Nanobody swaps against the toxin YafO

A helical glutamine stands out on the toxin YafO, from a Gammaproteobacteria bacterium: the starting nanobody lays its CDR3 loop alongside this residue and meets it with backbone hydrogen bonds. Every structure here is a computed model, and every outcome is predicted from such models rather than measured.

Target sequence: MIEIFKTELIRKQATPTELEQLEKDFARYKETGIPADCFGRDVLYNHVNSLPSVLSAELKHIHLLPSAHKSVNTTRQFNKTSDNHLVYCNGYYSNEAYLLIAILAPDAHAQSRKNNVMFKLAQIAENFRENN

Starting nanobody: QVQLVESGGGSVQAGGSLRLSCAASGSIDDSYAYAWFRQAPGKGREGVAVISDSTYYADAVKGRFTISQDNAKNTLYLQMNSLKPEDTAMYYCAAPESFKLGLNVFNPDLYDYWGQGTQVTVSS

Computed backbone of the complex, before any changes:
């Protein structure tokens, strides 16, 4: 059974209705492998200049797509990108545990280039993973 | 630590204009966004405008207010045109600690630094 945890921060970054829908879509996606319409590219932060802490935390993000548009069905998920990113991690001890850490928006790519931002996100992920 | 100080408030007749300023000092290099909020008597703080690499406006002020920032990013401005009595409020500038805003840029709980406010009064 997929278990989804959320930070206090992400609870403030979206309305309760938006966050509830995001959580349901995320759980279904991780259970089935089928992304919701709003889920684009889903990858690790694995840039050559990434901090060691970001790499060791296995920090991941999903590109959140505009709700008003359906992507062309033939477009692969990897090619569906945005500048609003859901940052999350998987548990270390449980492959069914996930933490939704934060939504990087606006300007997610610019924010993710900042080492102080990425270091803080990695610390949150490491703390979760040490216990899950 | 970021310190924020507003100025430029005052009284005007409906249809008039005002320009608010916010001077930012301290550790401003860590802030990626600045905002104007307002609070009318007996009401909660509401978002007015946000500037980052993009700009965002509350529906009530769109087309009438313009948020901007100087090149050094030390001073935030709010140009307020076509003012209405409903715009009467204490106006605050605010900034978050890094990355907090998410999808809800007008949530005041996400802003860590606040000025003392400047009063805007619009008469009929």
């Amino acid at each position: 059974m997929i278990e989804i945890f959320k930070t206090e921060l992400i609870r403030k970054q979206a309305t309760p209705t938006e966050l509830e829908q995001l959580e349901k879509d995320f759980a279904r996606y991780k259970e089935t492998g089928i992304p919701a319409d709003c889920f684009g590219r889903d990858v690790l932060y694995n840039h050559v200049n990434s901090l060691p802490s970001v790499l060791s935390a296995e920090l991941k993000h999903i590109h959140l797509l505009p709700s008003a548009h359906k992507s062309v069905n033939t477009t692969r998920q990897f090619n569906k990108t945005s500048d609003n990113h859901l940052v999350y991690c998987n548990g270390y001890y449980s492959n069914e545990a996930y933490l939704l850490i934060a939504i990087l928006a606006p300007d997610a790519h610019a924010q993710s280039r900042k080492n102080n931002v990425m270091f803080k996100l990695a610390q949150i992920a490491e703390n979760f993973r040490e216990n899950n | 630590q970021v310190q924020l100080v507003e100025s430029g408030g005052g009284s005007v007749q409906a249809g008039g204009s005002l320009r608010l300023s916010c001077a930012a000092s301290g550790s401003i290099d860590d802030s990626y966004a600045y905002a104007w909020f307002r609070q009318a008597p007996g009401k909660g703080r509401e978002g007015v405008a946000v500037i980052s690499d993009s700009t965002y406006y509350a529906d009530a002020v769109k087309g009438r207010f313009t948020i901007s920032q100087d090149n050094a990013k030390n001073t935030l401005y709010l140009q307020m045109n076509s003012l209405k009595p409903e715009d009467t409020a204490m106006y605050y500038c605010a900034a978050p600690e890094s990355f907090k805003l998410g999808l809800n840029v007008f949530n005041p709980d996400l802003y860590d630094y606040w000025g003392q406010g400047t009063q805007v009064t619009v008469s009929s």

Numbering runs sequentially along each chain, not by an antibody scheme. The glutamine is target Q13. Each mutant is made from and compared with the working design, initially the starting nanobody.

The first mutant is F99T in CDR3. The phenylalanine rests against target L9, L104, Q111, V117, K120 and L121, and has a backbone hydrogen bond to Q13. Predicted affinity falls sharply, and no reliable pose remains. Threonine is probably too small and polar to fill this largely hydrophobic pocket.

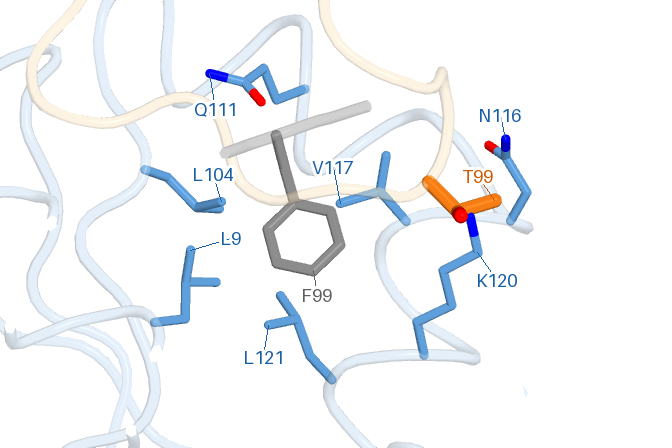
F99T, with the old side chain in gray, the new one in orange and target residues, including L9, L104, V117 and L121, in blue. These views use one predicted model apiece and draw its polar contacts as dashes; the description keeps to bonds found in a majority of the models.

L103R replaces a CDR3 leucine that lies against target I103 and pairs backbone to backbone with Q13. The swap is predicted to destabilize the complex severely. The arginine cannot be placed with confidence, but a long, charged side chain plausibly suits this nonpolar contact poorly.

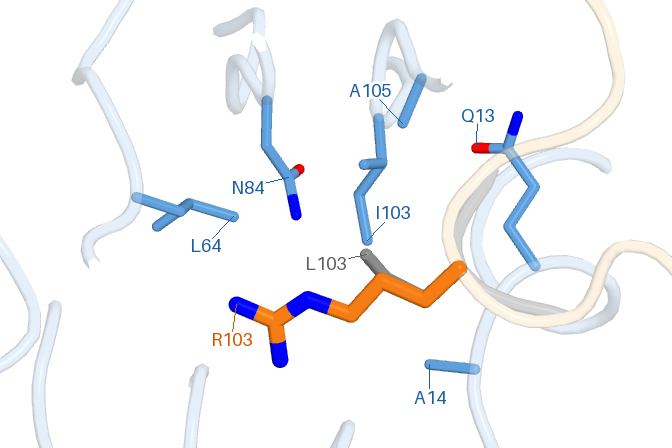
L103R beside target Q13, A14 and I103.

G102I adds a side chain to the CDR3 glycine whose backbone hydrogen-bonds to that of target A105. It is predicted to be very harmful, leaving the binding mode uncertain. Such a close approach of the backbones may leave no room for isoleucine.

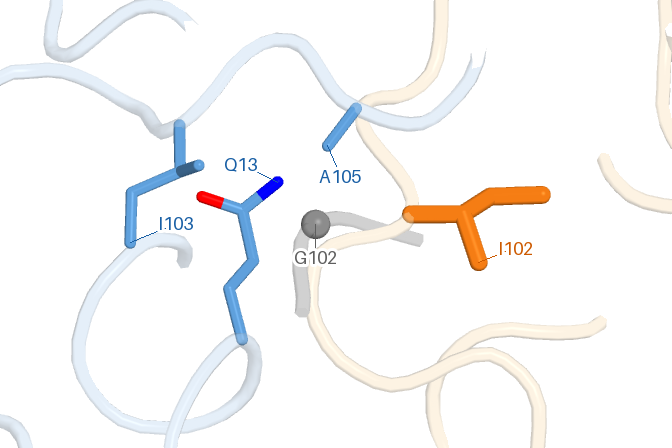
G102I with target Q13, I103 and A105.

Y32W and L101V come together. The CDR1 tyrosine contacts target P106 and Q111, while the CDR3 leucine only grazes Q13, A105 and P106. Predicted affinity drops steeply, with no dependable pose. The larger ring might crowd the interface, or the beta-branched valine might distort the loop, but their effects cannot be separated.

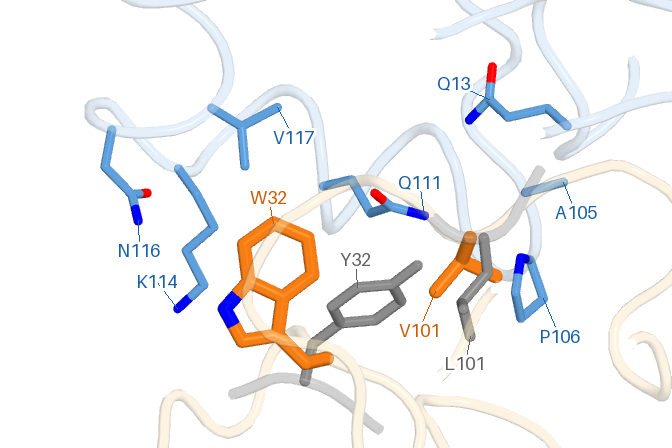
Y32W and L101V near target A105, P106 and Q111.

L103V shortens the leucine that meets target I103 and Q13. This is predicted to destabilize the complex greatly, and the new contacts are unresolved. Since arginine and valine both fare badly, the position seems to need leucine's reach and shape as well as its nonpolar character.

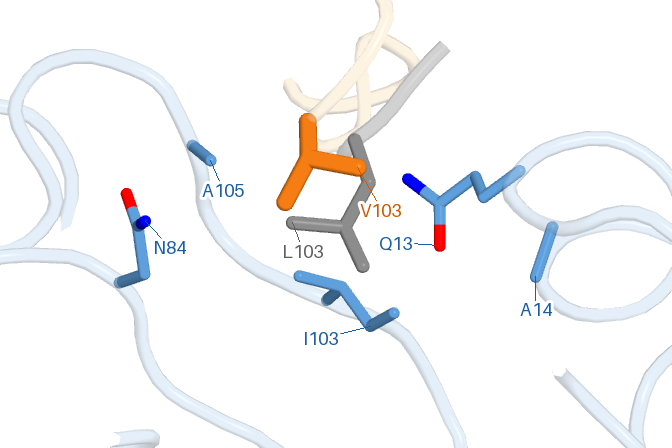
L103V alongside target Q13, A14 and I103.

D30S removes a negative charge from CDR1, where the aspartate just brushes target N116. Predicted affinity falls a long way, and the model finds no convincing placement. So faint a contact does not explain the loss.

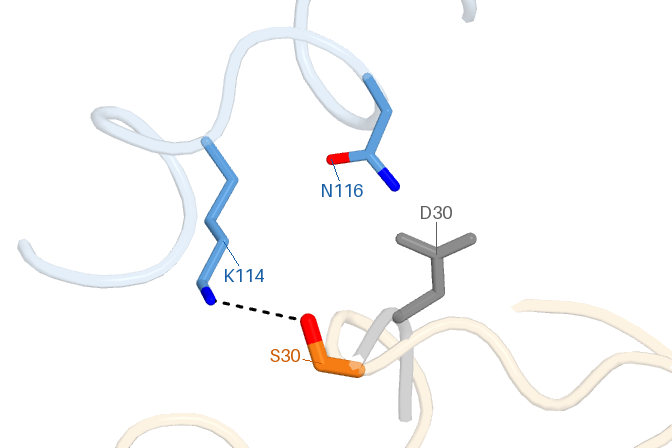
D30S near target K114 and N116.

S98Q lengthens a CDR3 serine in marginal contact with target V117 and K120. The swap is predicted to destabilize the complex badly, and the mutant has no trustworthy pose. Glutamine may be too bulky next to binder F99.

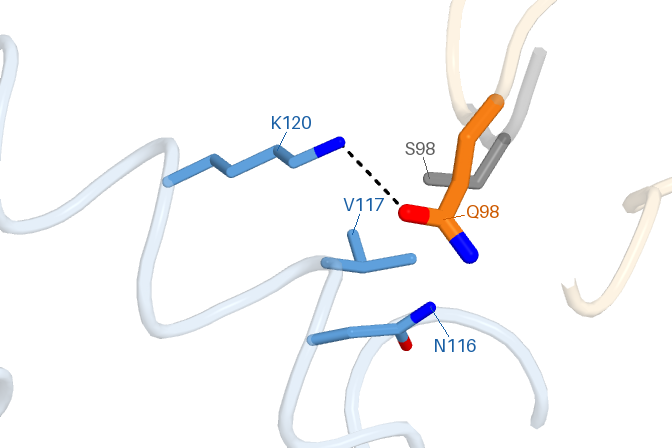
S98Q with target N116, V117 and K120.

The next mutant combines L101E and N104G in CDR3. The leucine skims target Q13, A105 and P106; the asparagine leans on Q13 and shares a backbone hydrogen bond with it. Together the swaps are predicted to be highly harmful, and the nanobody's position becomes unclear. Added charge, a more flexible backbone or both could be responsible.

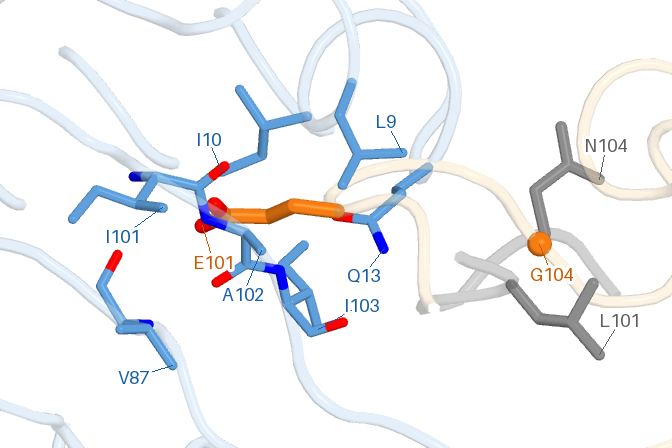
L101E and N104G with target L9, Q13 and I103.

G102R puts arginine in place of the glycine that pairs with the backbone of target A105. Predicted affinity falls heavily, and no credible pose emerges. Arginine and isoleucine differ greatly in chemistry, so their shared result suggests a problem of space or backbone geometry.

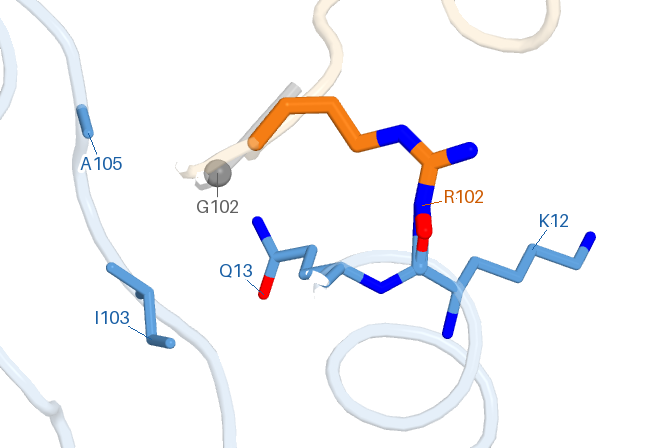
G102R near target K12, Q13, I103 and A105.

K100R and V105I also lie in CDR3. The lysine touches target L9 and has a backbone hydrogen bond to Q13, while the valine scarcely reaches P106. The pair is predicted to stabilize the complex, and this mutant becomes the working design. Arginine keeps the lysine's contacts, although it sits near the like charge of target K12, and isoleucine still only grazes P106. These contacts do not account for the gain, and neither swap can be credited alone.

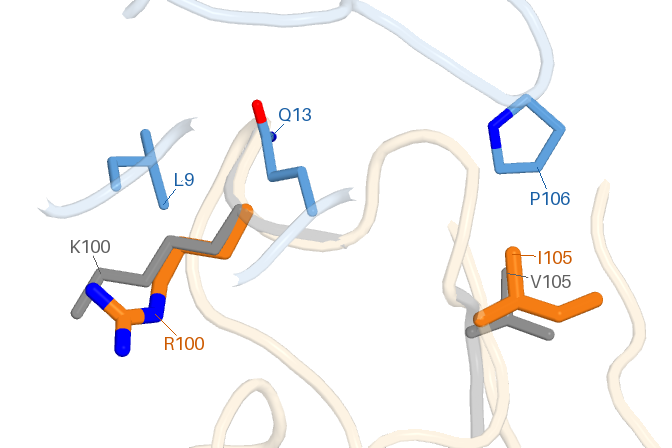
K100R and V105I with target L9, Q13 and P106.

P96L changes a proline near the start of CDR3 that has no lasting contact with the target. Predicted affinity rises, and the swap joins K100R and V105I in the working design. The leucine makes no consistent contact either, but the other loops engage differently. Binder D29 and S31 gain hydrogen bonds to target N116, and binder D53 now rests on target A110. Meanwhile binder Y32 leaves target Q111, and binder S52 and the backbone of D53 lose their hydrogen bonds to target D107. The benefit is probably indirect: removing proline's backbone constraint may let the loops settle differently.

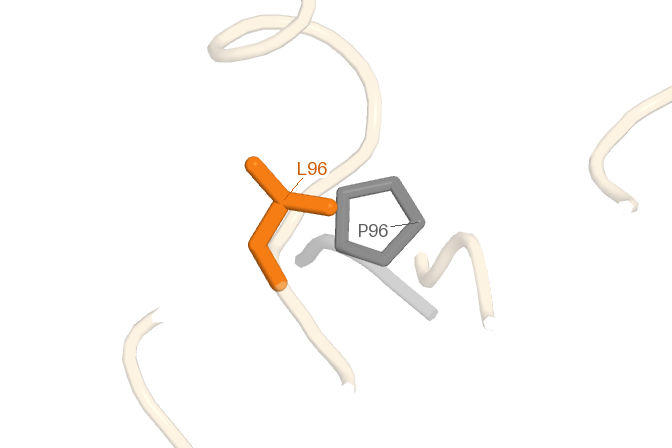
P96L, with no target residue near enough to be drawn.

G102T introduces a small, polar side chain at the glycine bonded to the backbone of target A105. The swap is predicted to be very harmful, and the pose is left in doubt. With nonpolar, charged and polar replacements all faring poorly, the loop likely depends on glycine's minimal size or its unusual freedom of backbone angles.

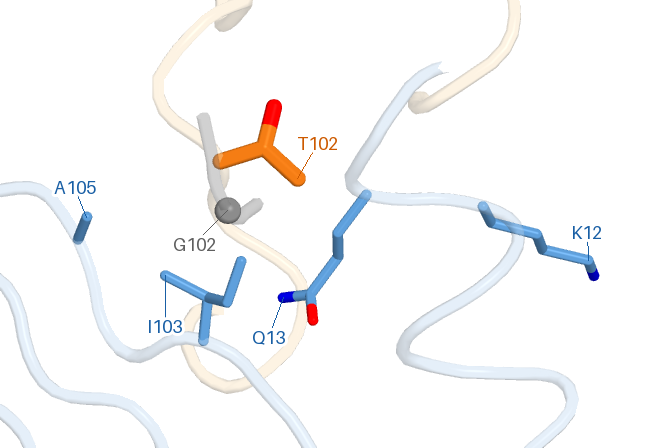
G102T beside target K12, Q13, I103 and A105.

L101E now comes on its own. In the working design, this leucine sits against target P106. There is a large fall in predicted affinity, and the glutamate's contacts cannot be established. A carboxylate is probably a poor partner for the nonpolar proline ring, and nearby target D107 may repel it. In this background, the loss does not require N104G.

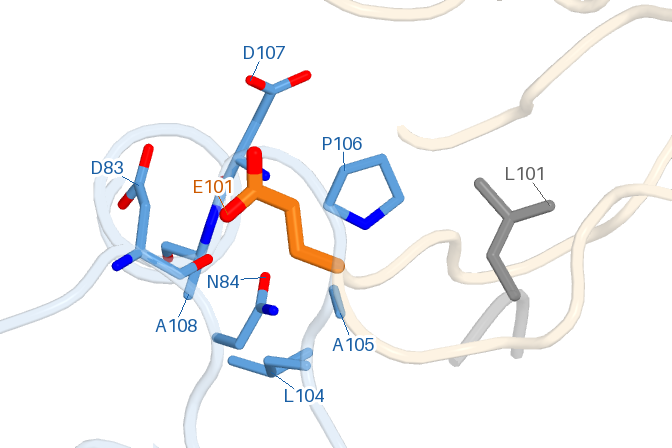
L101E with target D83, A105, P106 and D107.

L101A and G102K alter neighboring residues, the leucine on target P106 and the glycine paired with target A105. The combination is predicted to destabilize the complex greatly, with no well-defined binding mode. Given the other swaps at the glycine, lysine could be enough to cause this. Alanine may also give up the contact with P106, but this mutant does not isolate its effect.

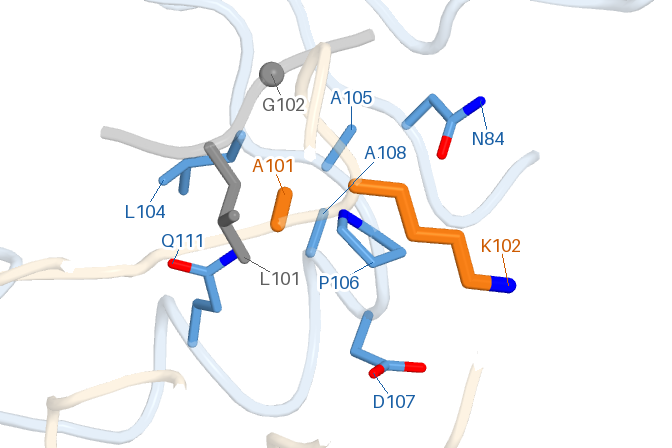
L101A and G102K near target L104, A105 and P106.

D53G removes a CDR2 side chain that forms a salt bridge with target K114 and touches A110 and D107, the latter carrying the same negative charge. The swap is predicted to be helpful and is carried into the working design. Glycine has no persistent target contact. In CDR1, binder D29 and S31 lose their hydrogen bonds to target N116, and the backbone of binder D30 loses one to target K114. CDR3 gains contacts, with binder F99 on target L104, binder D109 on target K12 and binder L110 on target Q13. Relief of the repulsion with D107, together with a closer fit of CDR3, may outweigh the lost salt bridge and hydrogen bonds.

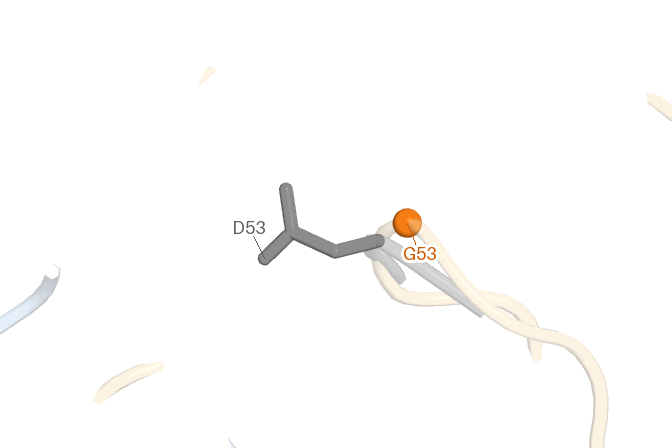
D53G, with no target residue close enough to appear.

Y34M and S98A pair a CDR1 swap with one in CDR3. The tyrosine has no regular contact with the target, while the serine now hydrogen-bonds to target Q111. The pair is predicted to be harmless but brings no clear gain, so the working design stays as it is. Methionine likewise makes no lasting contact, and alanine only brushes target A105 and Q111. Unless the two swaps offset each other, the serine's hydrogen bond appears dispensable. Set beside S98Q, this suggests that small size matters more here than the hydroxyl.

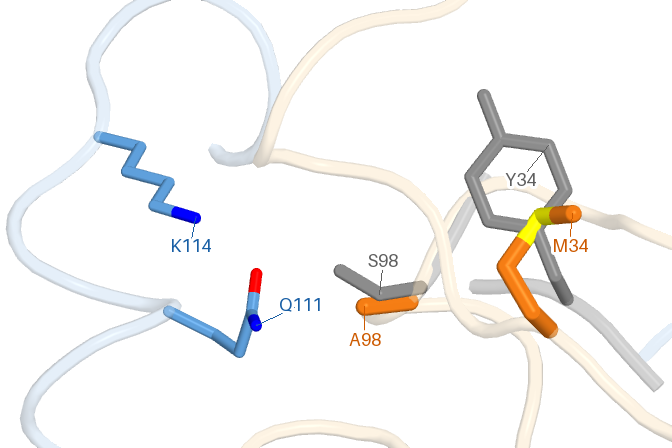
S98A and Y34M with target Q111 and K114.

The best design overall carries D53G, P96L, K100R and V105I. Its predicted affinity is far above that of the starting nanobody, and its interface is modelled with confidence.

Final nanobody: QVQLVESGGGSVQAGGSLRLSCAASGSIDDSYAYAWFRQAPGKGREGVAVISGSTYYADAVKGRFTISQDNAKNTLYLQMNSLKPEDTAMYYCAALESFRLGLNIFNPDLYDYWGQGTQVTVSS

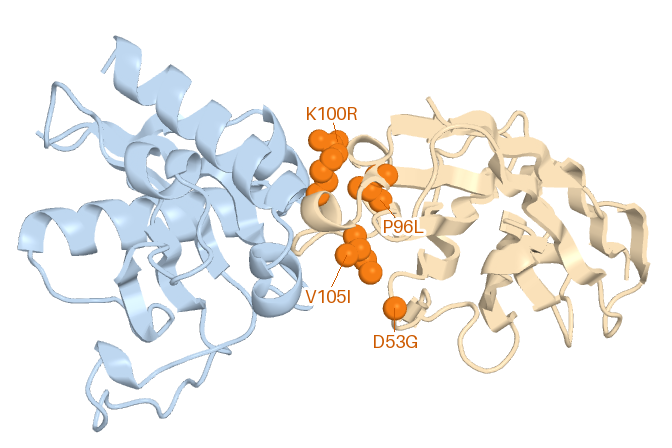
The whole final complex, with the target in pale blue, the binder in pale orange and the side chains that differ from the start as orange spheres.

The predictions favor a binder whose CDR3 carries the interface through backbone hydrogen bonds and close nonpolar contacts. The backbones of binder R100, L103 and N104 bond to target Q13, and that of binder G102 to target A105. Among the binder's side chains, the models prefer the large aromatic ring of F99 against target L104, Q111, V117 and K120, leucine at 101 against target P106, and leucine at 103 against target I103. They also favor glycine at binder position 102 and a small residue at 98. Around this core, binder E97 forms a salt bridge with target K120, and binder N107, D109 and L110 engage target K12, though no swap tests these positions.

Elsewhere on the binder, the predictions favor leucine over proline at 96, arginine at 100 together with isoleucine at 105, and glycine over aspartate at 53, where the acid lies near target D107. They argue against a small polar residue at 99, each side chain tried at 102, a negative charge at 101, a shorter or charged residue at 103, and glutamine at 98. They also favor keeping binder D30, for reasons its contacts do not reveal.